Mutating a minibinder against a Rhodospirillales histidine kinase

The starting design was a 68-residue, three-helix minibinder, set against the strands and a helix of a sensory transduction histidine kinase from Rhodospirillales (possibly just one domain of it).

Target: MVAALMDVIPHPIFFKGRDGRYLGCNSHFCQMLGYGYEEVVGKTVFEIAPSNLAQVYHEADLKLMEAGGTQCYASSVKYGDGLTRRGVFFKSVFHDKDGAPAGLVGMFYPMEFMLHVIDM

Starting binder: MSEDDDDRDERIRRDIRRRFSPAEIRVKIAALEQLLAASSKSPDSEDYLTDEEVAVIARFIDLLRRAL

Predicted starting complex, target first:
């Protein structure tokens, strides 16, 4: 149900818990990586991404969870088609019903998406 | 601006408004502006952006602003 609701947003969306493990993602995220939903949930970035990129994501996530709020940075994602694409991550801390930090939610916008909008 | 540029600009604004709420647009603009302000021309920096990437991001910010 939650994953289906996130699919109305036409961009890759993911979220992770405090332990750095994926709690969920939408179908656009799965299509980007070339994984099924069950292959993503419960994994860390080190289990699903090339180690050099996983290290970047891990360090960025630690900074975000410590600082709170939102984060925006340029990085790369290796897509399921084997190509690595530059783009921008937008990430934010989310909180549980008691107001404690529970994890982060993120989106990825490849440079090709921004170029597509510019060139429309 | 020519009429073709005006038509293209309106298509772009409509597409952006379909994808993002005004609140989301404002958040994205602020975040992308901060990304550019922190960017480095040094390839060794973790904040490095190529000149092309800076131009793409800056142009995208401009399009987001026009959609508000």
């Amino acid at each position: 149900m939650v994953a289906a609701l996130m699919d109305v947003i036409p961009h890759p969306i993911f979220f992770k818990g405090r332990d750095g493990r994926y709690l969920g993602c939408n179908s656009h995220f799965c299509q980007m990586l070339g994984y099924g939903y069950e292959e993503v949930v419960g994994k860390t970035v080190f289990e699903i991404a090339p180690s050099n990129l996983a290290q970047v994501y891990h360090e960025a996530d630690l900074k975000l969870m410590e600082a709170g709020g939102t984060q925006c940075y340029a990085s790369s994602v290796k897509y399921g088609d084997g190509l690595t694409r530059r783009g921008v991550f937008f990430k934010s801390v989310f909180h549980d019903k008691d107001g404690a930090p529970a994890g982060l939610v993120g989106m990825f916008y490849p440079m090709e998406f921004m170029l597509h909008v510019i060139d429309m | 601006m020519s009429e073709d540029d005006d038509d293209r600009d309106e298509r772009i604004r409509r597409d952006i408004r379909r994808r993002f709420s005004p609140a989301e647009i404002r958040v994205k603009i602020a975040a992308l502006e901060q990304l550019l302000a922190a960017s480095s021309k040094s390839p060794d920096s973790e904040d490095y952006l190529t000149d092309e990437e800076v131009a793409v991001i800056a142009r995208f910010i401009d399009l987001l602003r026009r959609a508000l």

Binder helix 2 lay on the target's strands, at C72, Y73, V88, F90 and Y109. Helices 1 and 3 shared the target's largely nonpolar stretch from M111 to M120. The binder's E46 and E53 formed salt bridges with target K63 and R86, respectively. All structures here were predicted, and each mutation's effect was inferred from the modelled interface, not measured.

1. The K28→M change seemed to hurt predicted binding badly. Methionine still lay against target F90 and Y109, but could not make the lysine's hydrogen bond to Y109. Binder I57 also lost target M114, and binder F60 lost target F113, so the damage may have reached beyond that bond. The starting design stayed.

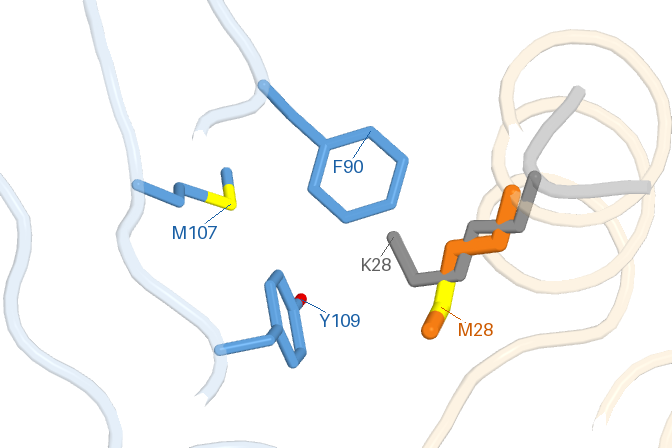
K28→M beside target F90, M107 and Y109, with the old side chain gray, the new one orange and target residues blue. In every panel, a dashed line is a polar contact in that particular model; the description keeps to bonds found in a majority of the models.

2. The thing to know about A31→G was that it strengthened the predicted interaction. The alanine in helix 2 had rested on target C72 and F90, which glycine only grazed. Glycine usually costs helix stability, but removing the methyl may have let the helix settle more comfortably against the strands. This became the best design so far.

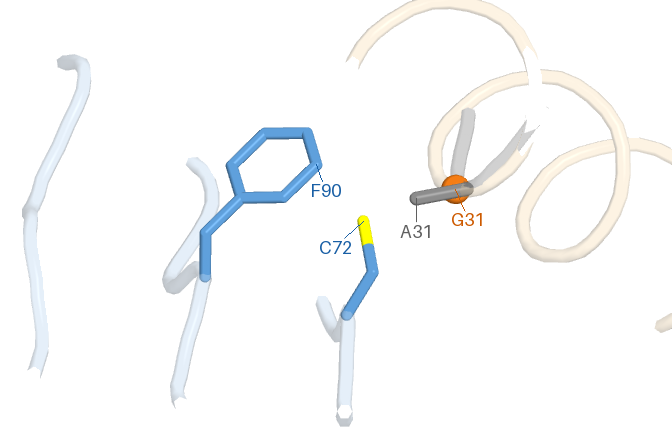
A31→G beside target C72 and F90.

3. Introducing I12→V/L32→R/L63→F lowered predicted binding sharply, leaving no reliable pose. Binder I12 had touched target M120, L32 had covered target V88 and F90, and L63 had met target V117 and I118. Putting arginine's charge on a greasy patch was a plausible culprit, though the three mutations could not be separated.

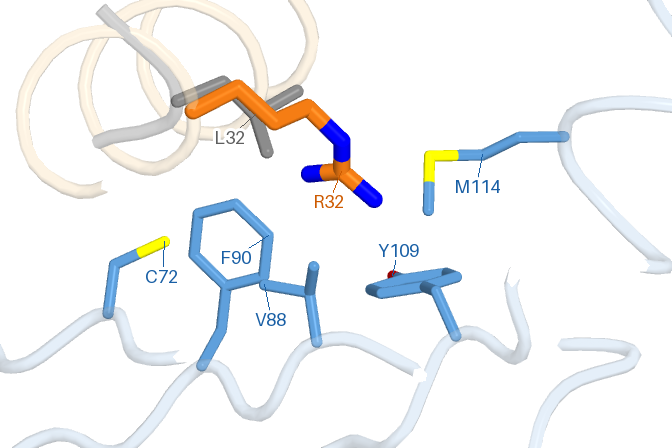
L32→R laid onto the earlier design's pose, with target C72, V88, F90, Y109 and M114.

4. With E46→L, the binder was predicted to perform about like the best design so far. This loop position traded its salt bridge with target K63 for packing against target Y73. One contact may have paid for the other, or neither mattered much. The mutation was not kept at this point.

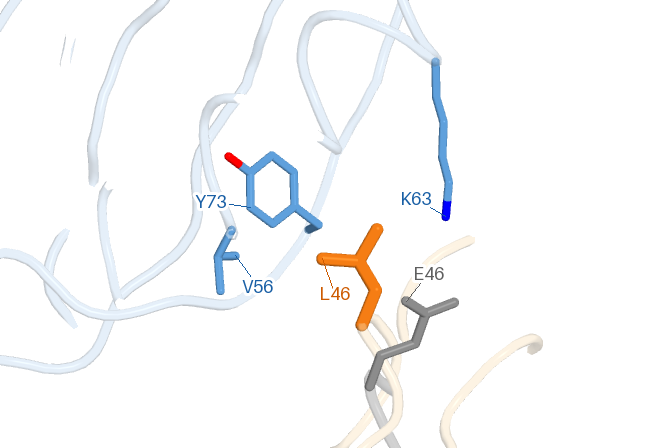
E46→L near target V56, K63 and Y73.

5. For V27→A, the computed result was weaker binding. The valine in helix 2 had only brushed target F90, and alanine made no consistent contact. The pose shifted, however: helix 1 gained contacts with target H11 while losing several at target I118 and M120. The valine may have helped position the binder.

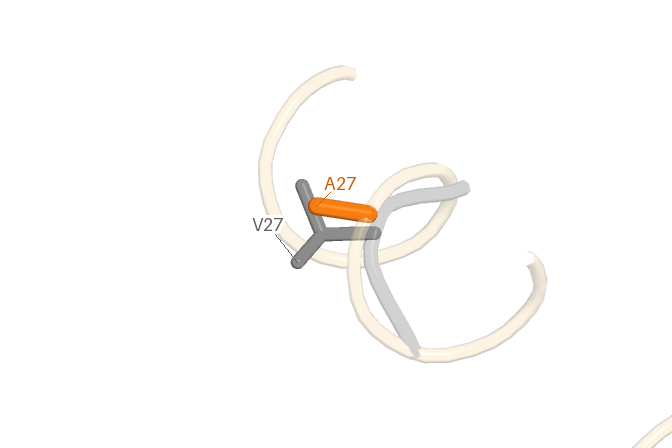
V27→A, with no target residue close enough to be drawn.

6. The F60→W change appeared to hurt predicted binding. Phenylalanine in helix 3 had reached target F113, M114 and V117, while tryptophan kept only M114. Helix 1 also lost packing against target V117 and M120, suggesting that the larger ring fitted poorly and disturbed its neighbours.

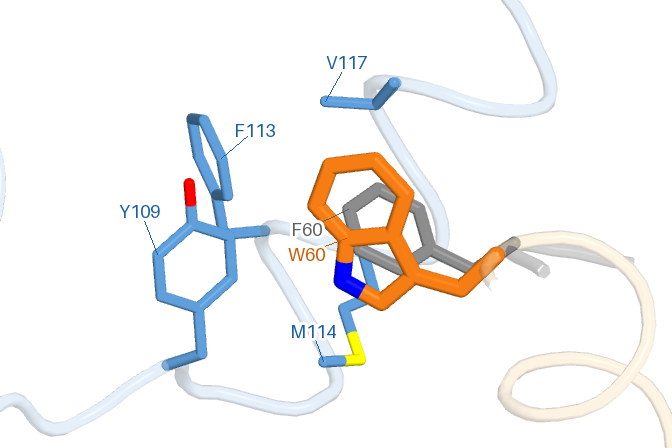
F60→W among target Y109, F113, M114 and V117.

7. The point about R11→Y/L35→G/L49→Y was that it greatly weakened the predicted interaction, and no dependable pose emerged. Binder R11 had hydrogen-bonded to the backbone of target M120, L35 had covered target C72, Y73 and V88, and L49 had skimmed target A74 and R86. Stripping away the side chain at 35 looked costly, but was not tested alone.

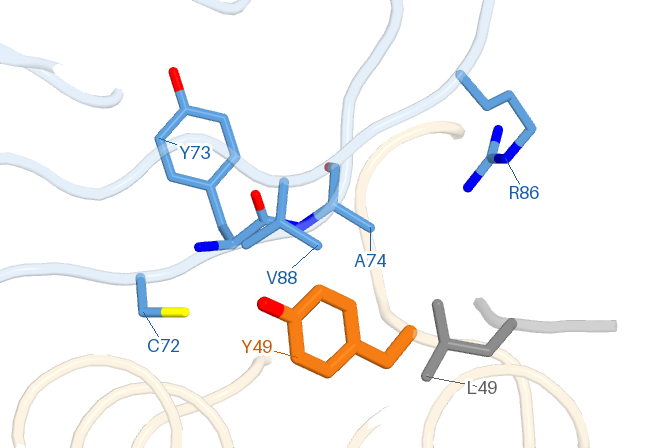
L49→Y near target C72, Y73, A74, R86 and V88.

8. Introducing R11→K/E53→D/F60→Y cut predicted binding severely, again without a trustworthy pose. Each swap looked conservative. Still, lysine could have altered the bond to the target's M120 backbone, aspartate had less reach toward target R86, and tyrosine brought a hydroxyl to the nonpolar patch at target F113, M114 and V117. Any of these might have contributed.

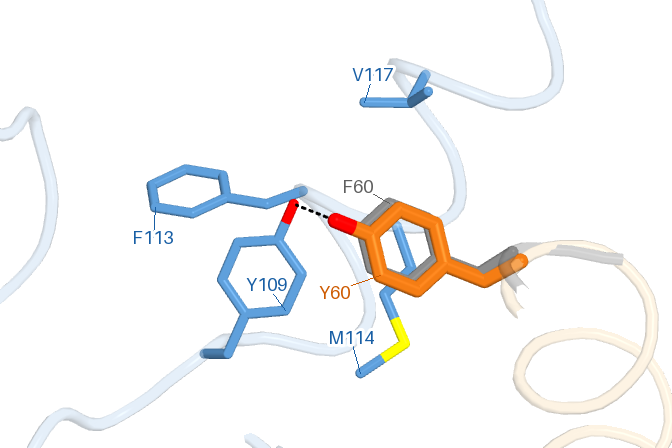
F60→Y among target Y109, F113, M114 and V117.

9. With K28→L/T50→S/A55→E, the binder outperformed the best design so far in the prediction, and all three mutations were carried forward. Leucine packed against target F90 and Y109 without the lysine's hydrogen bond, and binder V27 now rested on F90 too. Positions 50 and 55 made no steady target contact before or after. The hydrogen bond was thus dispensable here. Branched leucine may have fitted better than methionine had, though the accompanying mutations and G31 clouded that comparison.

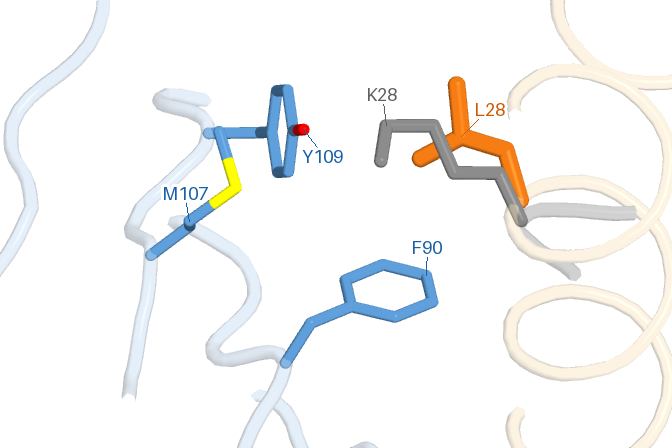
K28→L beside target F90, M107 and Y109.

10. For R19→D, computed binding was far weaker. Arginine's long side chain in helix 1 had lain against target F113. The short aspartate instead touched target P10 and hydrogen-bonded to H11. Meanwhile, binder F20, V27 and L28 lost target F113, F90 and Y109, respectively. The new contacts apparently could not make up for that aromatic packing.

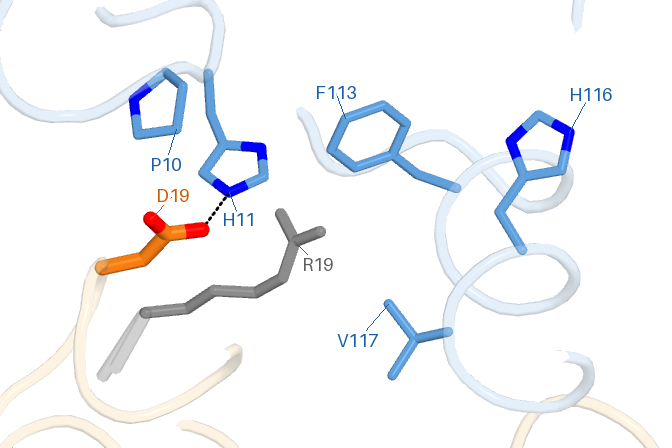
R19→D near target P10, H11, F113, H116 and V117.

11. The L32→V/L49→Y/L63→K change seemed to do heavy damage to predicted binding, and the binder found no convincing pose. It shortened the side chain over target V88 and F90, enlarged a loop residue near target A74 and R86, and put a charge where leucine had met target V117 and I118. Spoiling two nonpolar patches at once could explain the result.

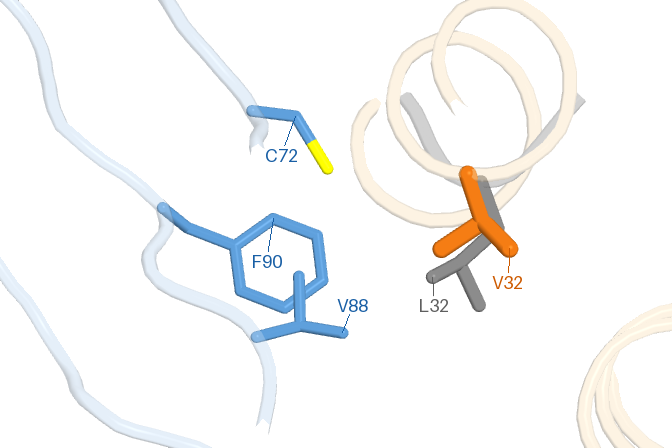
L32→V beside target C72, V88 and F90.

12. What mattered about D15→F/E46→L/V56→I was that it strengthened the predicted interaction, so all three were kept. Aspartate at 15 had touched only target M120, whereas phenylalanine spread across F113, V117 and M120. L46 again swapped the salt bridge for target Y73, and I56 met target M114 as valine had. Binder R19 gained target P10 and a hydrogen bond to H11. Since E46→L had been neutral earlier, the new ring was the likeliest contributor, though it was not isolated.

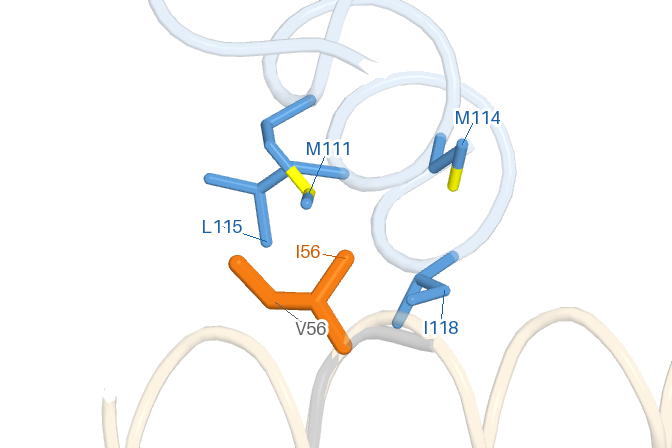
V56→I beside target M111, M114, L115 and I118.

13. Introducing F20→E/L35→N/L49→R lowered predicted binding steeply. Binder F20 had packed against target H11, Y109 and F113, while glutamate merely grazed the first two. N35 gained a hydrogen bond to the backbone of target C72 but lost V88, and R49 leaned on target A74. The new polar groups probably compensated poorly for the lost hydrophobic cover.

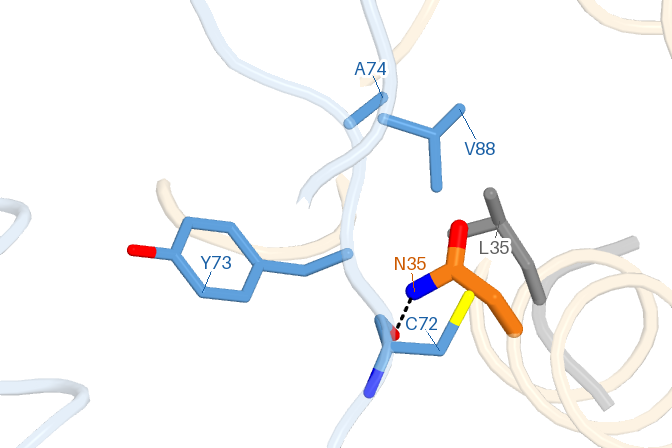
L35→N beside target C72, Y73, A74 and V88.

14. With L46→M/L49→F/R59→M, the binder was predicted to fall far short of the best design so far. M46 lost target Y73 and only brushed target K63, F49 settled against target A74, and M59 kept the arginine's contact with target I118. These modest contact changes did not explain so large a drop.

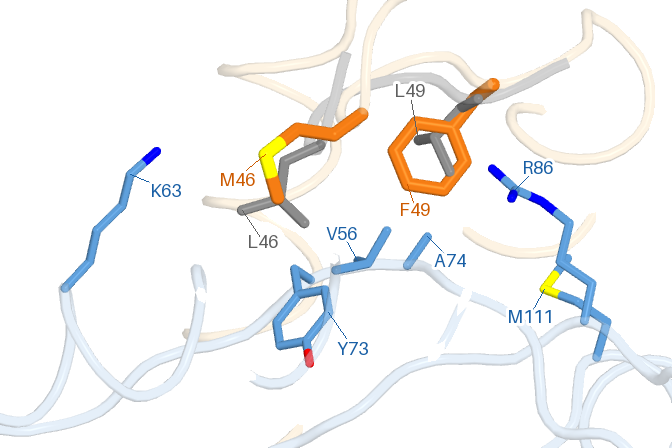
L49→F and L46→M near target V56, K63, Y73, A74, R86 and M111.

15. For E53→A/R59→H/L63→K, the calculation gave weaker binding. Alanine gave up the salt bridge with target R86 and most of the contact with target M111. H59 still reached target I118, but the lysine at binder position 63 lost target V117 and scarcely met I118. Both the missing charge pair and the thinner packing were plausible causes.

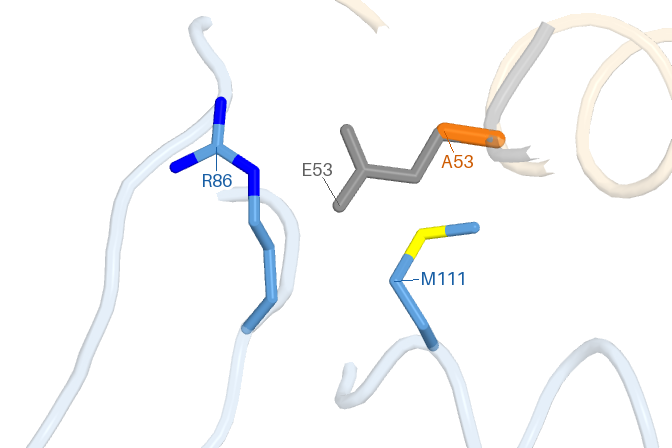
E53→A beside target R86 and M111.

16. The F15→Y change seemed to do little to predicted binding. Tyrosine covered the same target residues, F113, V117 and M120, suggesting that the ring did the work and the hydroxyl was simply tolerated. Phenylalanine stayed.

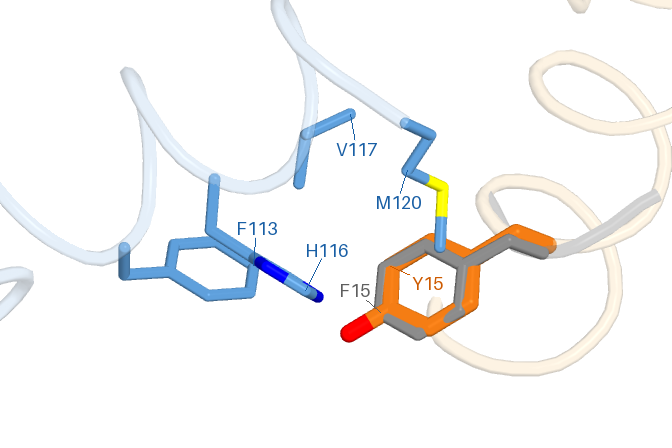
F15→Y beside target F113, H116, V117 and M120.

17. The thing about R8→I/G31→I/Y48→W was that it greatly weakened the predicted interaction. I8 could not make arginine's hydrogen bonds to the backbone of target I118 and M120. I31 pressed against target C72 and F90, while binder L32 lost target V88. W48 kept the backbone hydrogen bond to target R86 and added packing there. Crowding at 31 would fit the earlier gain from glycine, but the lost bonds at 8 could have mattered as much.

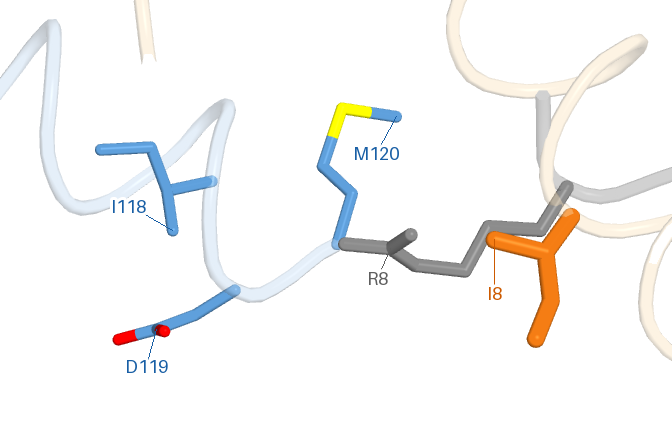
R8→I near target I118, D119 and M120.

The best design overall was candidate 12, carrying D15→F/K28→L/A31→G/E46→L/T50→S/A55→E/V56→I. Its interface was confidently modelled, and its predicted binding was far better than the starting design's.

Final binder: MSEDDDDRDERIRRFIRRRFSPAEIRVLIAGLEQLLAASSKSPDSLDYLSDEEVEIIARFIDLLRRAL

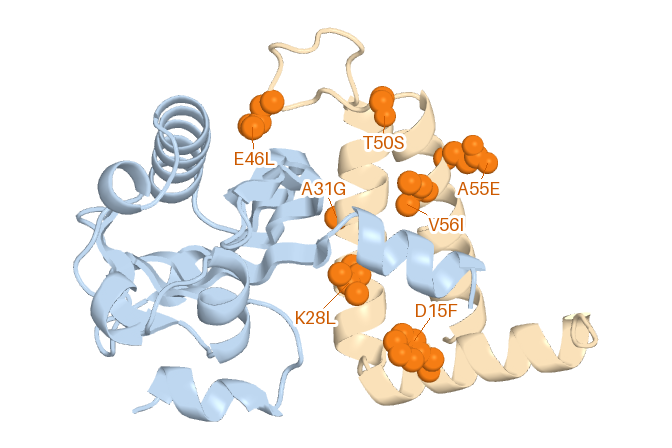
The final complex, with the target pale blue, the binder pale orange and side chains that differ from the start shown as orange spheres.

For this target, the predictions favored well-fitted hydrophobic cover on two surfaces. On the target's strands, from C72 to Y109, that meant binder leucines at 28, 32 and 35, valine at 27 and glycine at 31, with F20 spanning target Y109 and F113. Along target M111 to M120, it meant phenylalanine or tyrosine at binder position 15, phenylalanine at 60, and aliphatic side chains at 12, 16, 56, 57 and 63.

Around that core, the favored design kept binder R8 bonded to the backbone of target I118 and M120, R19 at target H11, and E53 paired with target R86. The salt bridge at binder position 46 was replaceable.

Single mutations argued against alanine at binder position 27, methionine at 28, aspartate at 19 and tryptophan at 60. With less certainty, since these came in combinations, the predictions also disfavored bulk at 31 or 49 and polar or charged side chains at 20, 32, 35 and 63.